# Designing a minibinder for a CheX-like domain

The target is a bacterial chemotaxis phosphatase CheX-like domain-containing protein.

Target sequence: MNSADYKQLLKKAIIETIENLAFIQLIEAEDPRAFDSGPGYSQDMLSVYMPVKSEYGILIMSASNAILKETARNIFALEPDAEIGENVINDTVSELLNTVSGQFMRSLTPKDEFYELGLPVVGTFDLSNVNGESVSCAFETEHGDKLFISYIRISK

Starting minibinder: MSELIRLAFAFYRLINEYPYEEMRELAKEIYEVLKEEVEDKELVERIYNNLMRIVEYMEEKKKRQ

Modelled complex:
């Protein structure tokens, strides 16, 4: 698989998951590099990462608190301004990455082969000593709320 | 509510592995368990309705393709 194939599968996984589960449409941003997907750790963003153990990979996602709140509200059919607690937001981002990673790896993995995933961890992944090939996608909702997702295959 | 978010995502992860009729039956079983475990009846109803809504949405989406 080349990088364009990985990117297409990753893009499909995140778009379909959030649309089917939470009825939120994601619009791909034209240039992920222009958004600088690395520093998505402002007060308005929450980051999560997850190892893909079967191929020395790491999935990294950052999503605005607004997207995570909207997801939770839509799952429970709540009012648009309903209060959403921090632990619900943390569980939402973790479950979202867990679900996306499964869809991504199922699409990437031949029918008769196995893949192995770790567990999602809320927080930033330290990239300072990581070398590898990566694919990245950036998205916005209709409201301009942002989501970034990357898959890195770590060179050893 | 955190635990219920996890339940919704777990339900979604299964939906592509089983027939939609079996997923509707699973949603009903979840509803019956939650009615006994969760005091907030309105919350239980909303969760059940949303699980069914997800199934209906995906079933309708598949028919259009």
């Amino acid at each position: 698989m080349n990088s364009a194939d990985y990117k297409q599968l990753l893009k499909k996984a995140i778009i379909e998951t959030i649309e089917n589960l939470a009825f939120i449409q994601l619009i791909e941003a034209e240039d992920p590099r222009a958004f600088d997907s690395g520093p998505g750790y402002s007060q308005d963003m929450l980051s999560v990462y997850m190892p893909v153990k079967s191929e020395y990979g790491i999935l990294i996602m950052s999503a605005s608190n607004a997207i995570l709140k909207e997801t939770a509200r839509n799952i429970f059919a709540l009012e648009p301004d309903a209060e959403i607690g921090e632990n619900v937001i943390n569980d939402t981002v973790s479950e979202l990455l867990n679900t996306v990673s499964g869809q991504f790896m199922r699409s990437l993995t031949p029918k008769d082969e196995f893949y192995e995933l770790g567990l999602p961890v809320v927080g930033t992944f330290d990239l300072s000593n990581v070398n590898g090939e990566s694919v990245s996608c950036a998205f916005e909702t209709e409201h301009g709320d942002k989501l970034f997702i990357s898959y890195i295959r770590i060179s050893k | 509510m955190s635990e219920l978010i996890r339940l919704a995502f777990a339900f979604y992860r299964l939906i592509n592995e089983y027939p939609y009729e079996e997923m509707r039956e699973l949603a009903k079983e979840i509803y019956e368990v939650l009615k006994e475990e969760v005091e907030d009846k309105e919350l239980v109803e909303r969760i059940y309705n949303n699980l069914m809504r997800i199934v209906e949405y995906m079933e309708e989406k598949k028919k259009r393709q």

Every structure and outcome here is a computed prediction, with no measured affinity behind it.

## Helix 3 and the binder's N-terminus

What happens if the binder's arginine 53 changes to histidine and isoleucine 54 to alanine? The candidate ranks far worse than the starting design. His53 still lies against the target's Phe23 but loses arginine's hydrogen bond to the backbone of Asn74, while Ala54 no longer grazes the target's Leu21. Shortening both neighbours may leave this part of helix 3 poorly supported.

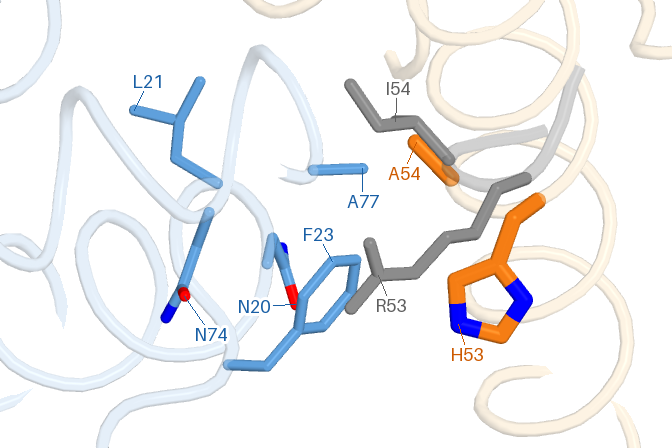
Arginine 53 to histidine and isoleucine 54 to alanine near the target's Leu21, Phe23 and Asn74, with old side chains gray, new ones orange and target residues blue. Throughout, dashed lines are the polar contacts of just the one model drawn; some don't hold up in repeat predictions, and the text doesn't count them.

How about serine 2 to aspartate, with tyrosine 57 to phenylalanine? This pair ranks worse. Ser2 hydrogen-bonds to the target's Asp91 and the backbone of Asn87; aspartate loses those bonds and puts a negative charge beside Asp91. Phe57 preserves the ring's packing but lacks the hydroxyl that bonds to the target's Glu19. Either could contribute.

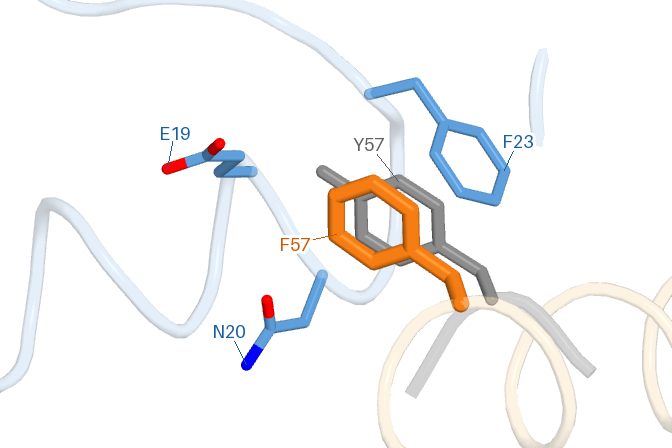
Tyrosine 57 to phenylalanine, with the target's Glu19, Asn20 and Phe23.

And if the changes are serine 2 to lysine and isoleucine 54 to leucine? The result ranks worse. Despite its positive charge, Lys2 only rests against the target's Asp91, with no salt bridge or hydrogen bond. Leu54 is as loosely engaged as isoleucine. Serine's short polar side chain may simply fit this spot more closely than a charged one.

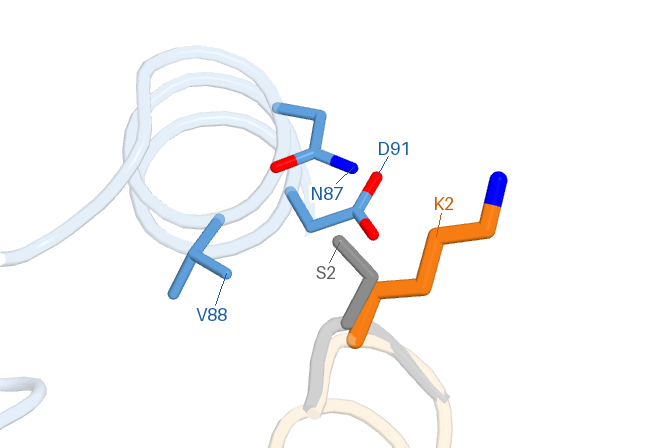
Serine 2 to lysine, with the target's Asn87, Val88 and Asp91.

What follows from isoleucine 47 to valine and tyrosine 57 to asparagine? The ranking stays about level, and the starting design remains the current lead. Val47 still meets the target's Phe76, while Asn57 gives up Glu19 and Asn20 and keeps Phe23. The tyrosine's hydrogen bond thus looks dispensable, which casts suspicion on Asp2 in the earlier pair.

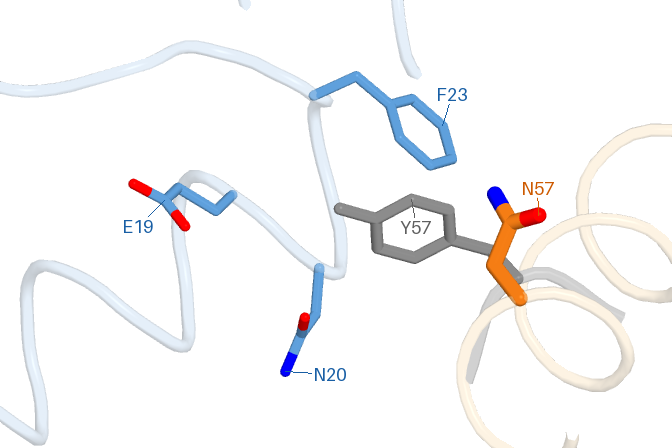
Tyrosine 57 to asparagine, with the target's Glu19, Asn20 and Phe23.

## The facing surfaces of helices 1 and 3

Where do arginine 13 to phenylalanine and methionine 58 to alanine take the design? It ranks far worse, and no reliable bound arrangement emerges. In the current lead, Arg13 forms a salt bridge with the target's Glu95 and a hydrogen bond with Thr99, neither of which a phenyl ring can supply. Met58 covers the target's Asn20, probably beyond alanine's reach.

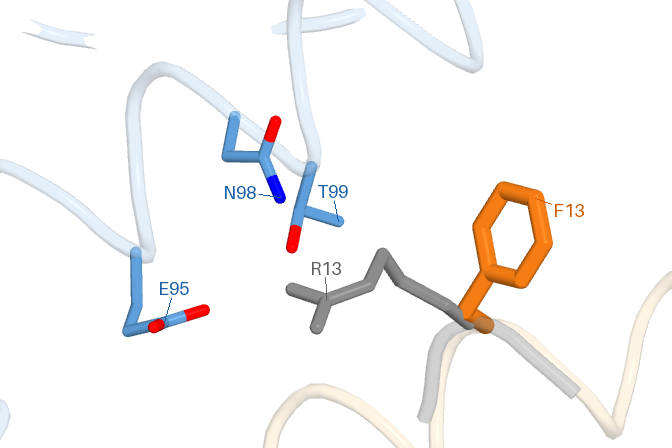
Arginine 13 to phenylalanine, with the target's Glu95, Asn98 and Thr99.

What about isoleucine 47 to leucine and asparagine 50 to glycine? This candidate ranks better and becomes the current lead. Leu47 stays on the target's Phe76. Gly50 surrenders a hydrogen bond to the backbone of the target's Ile75, but the binder's Arg46 now leans on Phe76 and bonds to the backbone of Ala77. Removing the asparagine side chain may let the helix settle differently, though neither change is tested alone.

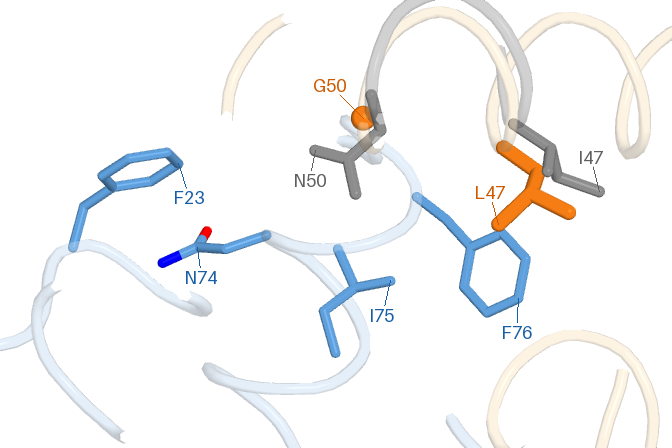
Asparagine 50 to glycine and isoleucine 47 to leucine, with the target's Ile75 and Phe76.

With Leu47 and Gly50 carried forward, how do leucine 4 to alanine and tyrosine 12 to lysine fare? They rank far worse. Ala4 still touches the target's Phe76. Tyr12, however, spans the target's Thr17, Asn20, Leu21 and Thr99 and hydrogen-bonds to Asn20, whereas lysine lies only against Leu21 and Ile75. A flexible, charged chain seems a poor substitute for that broad ring.

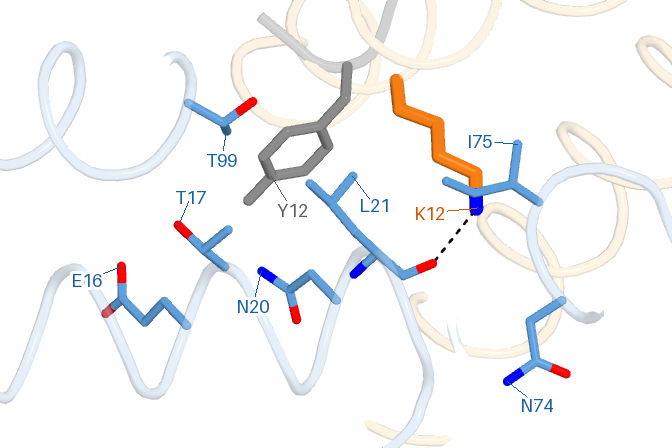
Tyrosine 12 to lysine, with the target's Thr17, Asn20, Leu21, Ile75 and Thr99.

Next, what comes of phenylalanine 9 to leucine and arginine 53 to lysine? The pair ranks far worse. Phe9 nestles among the target's Leu21, Ile75, Thr92, Glu95 and Leu96. Leucine picks up Thr99 but loses Ile75, Thr92 and Leu96, suggesting an underfilled pocket. Lys53, like histidine earlier, misses the backbone of the target's Asn74.

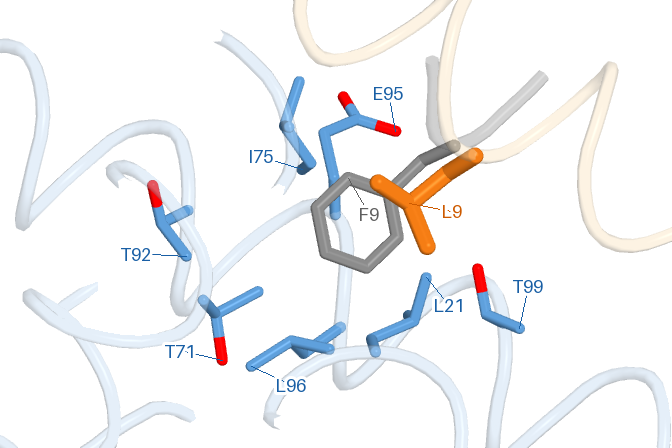
Phenylalanine 9 to leucine, with the target's Leu21, Ile75, Thr92, Glu95, Leu96 and Thr99.

Does the picture differ with phenylalanine 9 to methionine and alanine 8 to serine? This too ranks far worse. Met9 retains the target's Leu96 but lets go of Ile75 and Thr92, and Ser8 only brushes Ile75. As in the previous candidate, the binder's Ile5 slips off the target's Ala72 and Ile75, so the ring at position 9 may also help seat its neighbours.

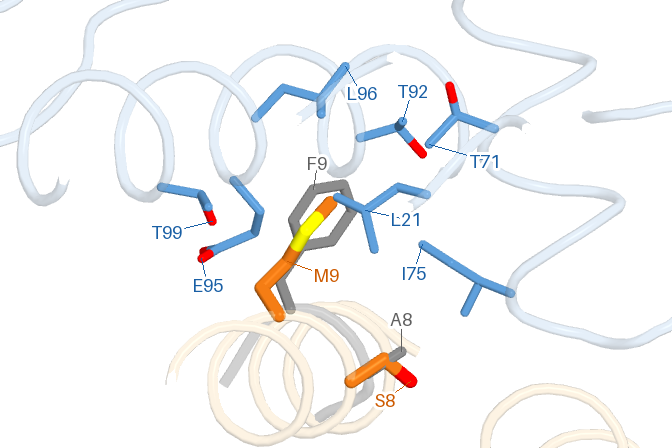
Phenylalanine 9 to methionine and alanine 8 to serine, with the target's Leu21, Ile75, Thr92 and Leu96.

## Around the target's Ile75 and Phe76

What is the effect of leucine 4 to valine and leucine 43 to asparagine? The design ranks worse. Both leucines lie against the target's Phe76; Val4 stays there, but Asn43 makes no lasting contact with the target. That aromatic ring probably prefers a hydrocarbon neighbour to a polar amide.

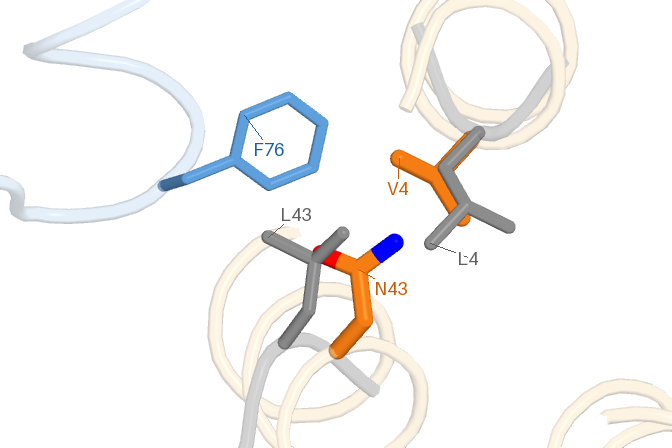
Leucine 4 to valine and leucine 43 to asparagine, with the target's Phe76.

Suppose we take isoleucine 5 to threonine and leucine 47 to phenylalanine: what then? The combination ranks worse than the current lead. Thr5 touches the target's Phe76 and Asp91 but no longer Ala72 or Ile75, while Phe47 keeps leucine's contact with Phe76. A smaller, more polar residue at position 5 plausibly suits this greasy patch less well.

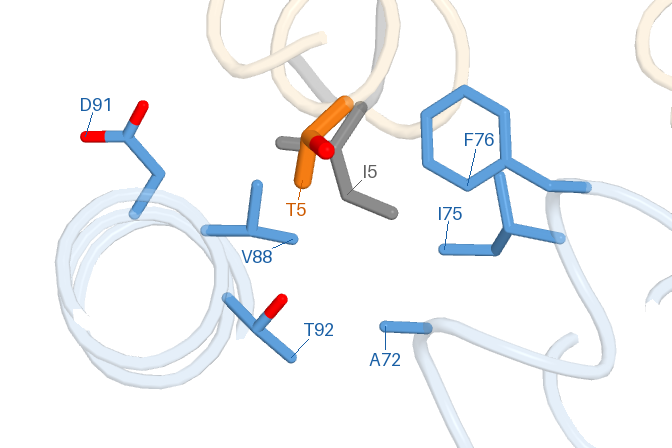
Isoleucine 5 to threonine, with the target's Ala72, Ile75, Phe76 and Asp91.

How does the interface respond to phenylalanine 9 to tryptophan and arginine 53 to tyrosine? The candidate ranks far worse, with no trustworthy placement on the target. Tryptophan may be too large for the pocket between the target's Leu21, Ile75 and Leu96, and tyrosine may fail to replace arginine's bond to Asn74. Without a dependable structure, both remain conjectures.

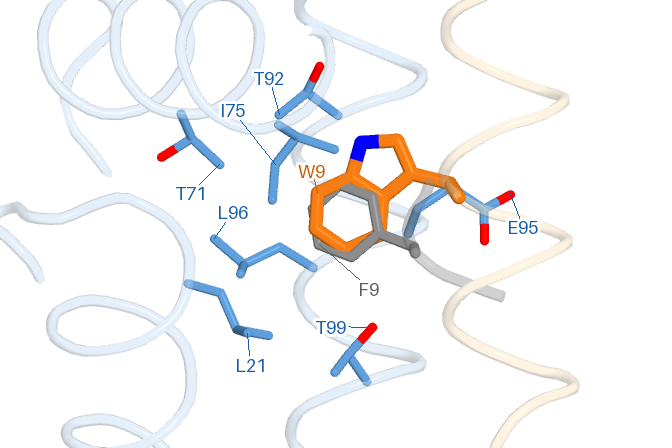
Phenylalanine 9 to tryptophan, with the target's Leu21, Ile75, Thr92 and Leu96.

What do asparagine 16 to leucine and leucine 47 to tryptophan bring? Together they rank better, and both enter the current lead. Asn16 has no persistent partner, whereas leucine reaches the target's Gln103. Trp47 offers Phe76 a broad aromatic surface. The binder's Ala8 also settles onto the target's Ile75, although Tyr57 loses its bond to Glu19. Added nonpolar coverage may explain the gain, but the credit cannot be divided.

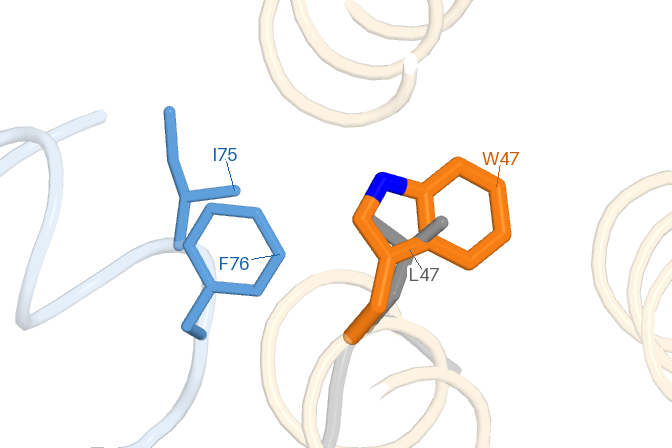
Leucine 47 to tryptophan, with the target's Ile75 and Phe76.

From there, what of isoleucine 5 to phenylalanine and leucine 16 to phenylalanine? This version ranks far worse. Phe16 still meets the target's Gln103, and Phe5 trades Val88 for Thr92. Nearby, the binder's Met1 leaves the target's Val88, Ser2 loses its bond to Asn87, and Arg6 loses its salt bridge with Asp91. A bulky ring at position 5 may displace the start of the helix.

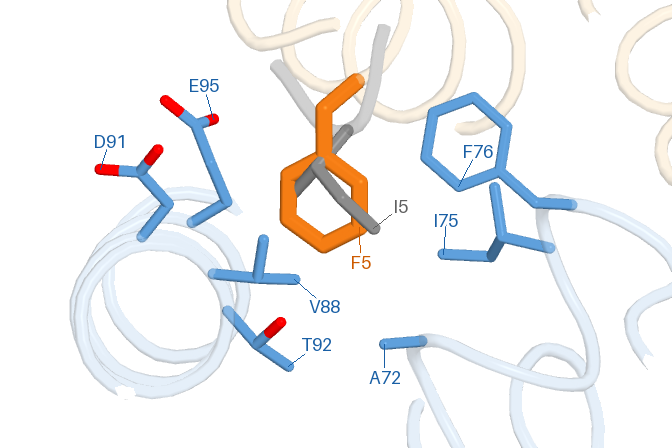
Isoleucine 5 to phenylalanine, with the target's Ala72, Ile75, Phe76, Val88, Asp91 and Thr92.

## The central aromatics and their surroundings

Where does phenylalanine 9 to tyrosine, paired with tyrosine 57 to leucine, land? It ranks far worse. Tyr9 keeps most of phenylalanine's partners but loses the target's Thr92, and Leu57 holds Phe23 without Asn20. Since asparagine at position 57 is tolerated earlier, the likelier cause is a hydroxyl with no hydrogen-bond partner in the largely nonpolar pocket.

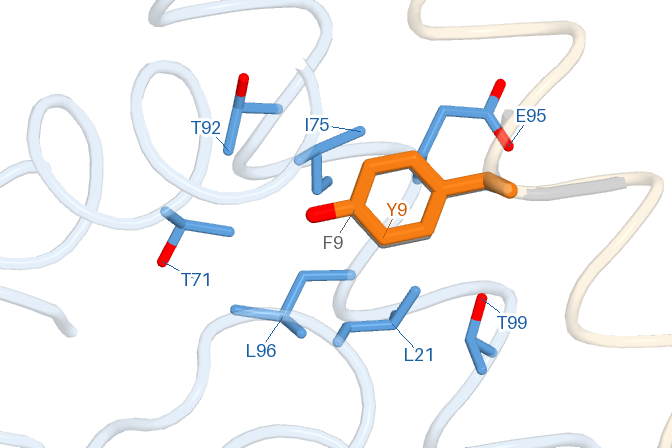
Phenylalanine 9 to tyrosine, with the target's Leu21, Ile75, Thr92, Glu95 and Leu96.

And tyrosine 12 to histidine with tyrosine 57 to aspartate? The design ranks far worse, and its position on the target cannot be predicted with confidence. In the current lead, both tyrosines cover the target's Asn20. Histidine offers a smaller ring, and aspartate could bring a repulsive charge near the target's Glu19, though neither explanation can be checked here.

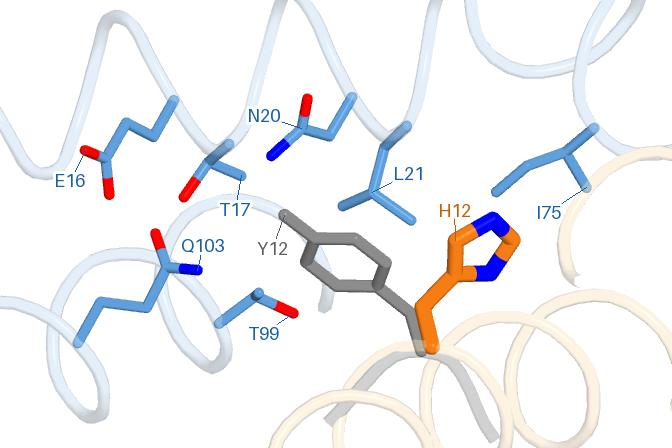
Tyrosine 12 to histidine, with the target's Thr17, Asn20, Leu21 and Thr99.

What results from leucine 4 to glutamine and arginine 46 to methionine? The pair ranks far worse. Polar Gln4 only skims the target's Phe76. Met46 moves onto that ring, abandoning arginine's contact with Leu78 and its hydrogen bond to the backbone of Ala77. The binder's Ile5 also leaves the target's Ala72 and Ile75, suggesting a wider loosening of this patch.

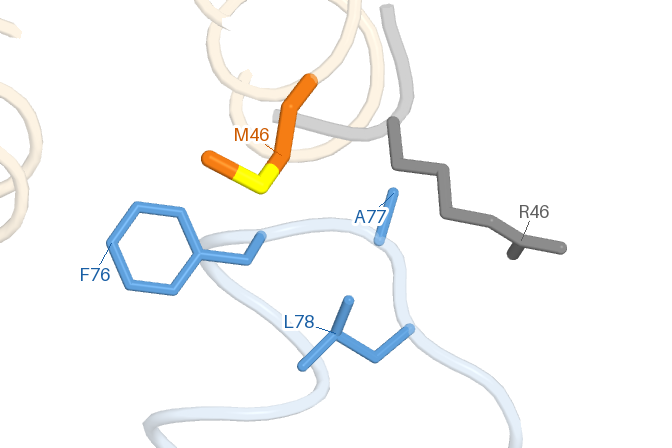
Arginine 46 to methionine, with the target's Phe76, Ala77 and Leu78.

How do alanine 8 to leucine and methionine 58 to isoleucine compare with the current lead? They rank worse. Each keeps its partner on the target, Ile75 and Asn20 respectively, but the binder's Phe9 loses Ile75 and Thr92. The larger side chain at position 8 may crowd the neighbouring ring out of its seat.

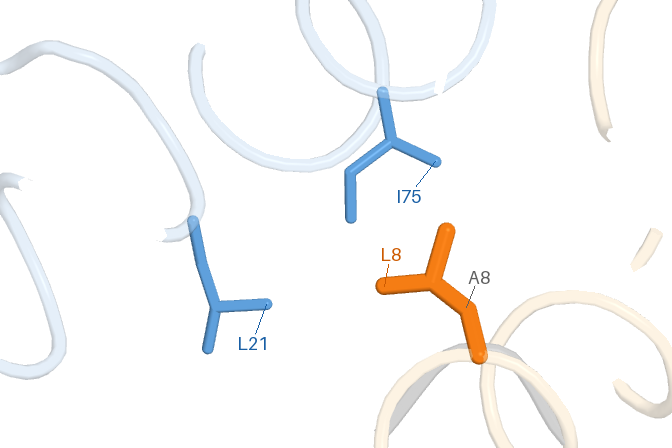
Alanine 8 to leucine, with the target's Leu21 and Ile75.

What happens with isoleucine 5 to methionine and arginine 6 to glutamate? The ranking is essentially unchanged, so the current lead stands. Met5 keeps only Ala72 and Phe76 on the target. Glu6 forfeits the salt bridge to the target's Asp91 and sits near the like-charged Glu95. These contacts would suggest a penalty, and they do not explain its absence.

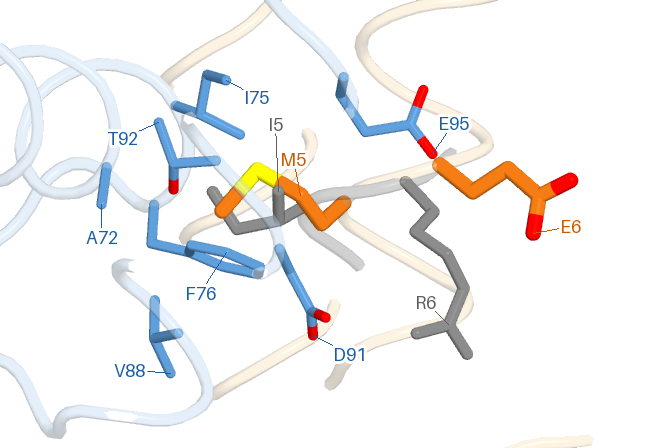
Isoleucine 5 to methionine and arginine 6 to glutamate, with the target's Ala72, Phe76, Asp91 and Glu95.

## What this target wants

The best design overall carries asparagine 16 to leucine, isoleucine 47 to tryptophan and asparagine 50 to glycine. It ranks far better than the start, and its interface is confidently predicted.

Final sequence: MSELIRLAFAFYRLILEYPYEEMRELAKEIYEVLKEEVEDKELVERWYNGLMRIVEYMEEKKKRQ

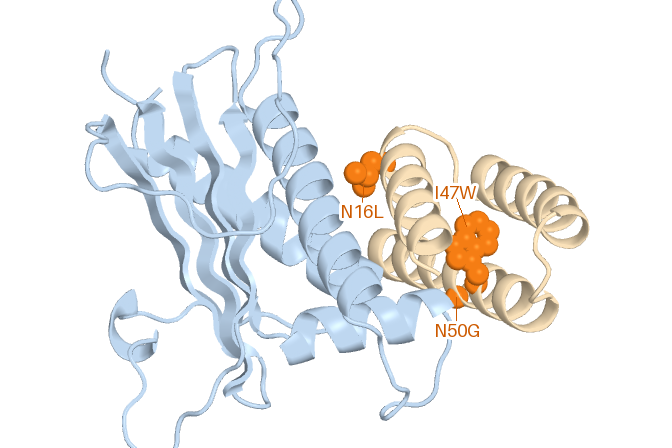
The final complex, with the target pale blue, the binder pale orange and side chains that differ from the start as orange spheres.

Because the changes come in pairs, lessons about single positions are inferences. The predictions most clearly favor phenylalanine at binder position 9, among the target's Leu21, Ile75 and Leu96, and tyrosine at 12, across Asn20 and Leu21. Every candidate replacing either ranks far worse.

Around the target's Phe76, they favor nonpolar side chains: leucines at binder positions 4 and 43, a medium-sized isoleucine or methionine at 5, and tryptophan at 47. Small residues appear to suit positions 8 and 50, and leucine at 16 extends coverage to the target's Gln103.

Among polar contacts, the predictions favor keeping the binder's Ser2 at the target's Asn87 and Asp91, Arg13 at Glu95, Arg46 at Ala77 and Arg53 at Asn74. The binder's Arg6 and Tyr57 seem more negotiable. The modelled results argue against charge at position 2, polar replacements beside the target's Phe76, extra bulk at positions 5 and 8, and resizing the rings at 9 and 12.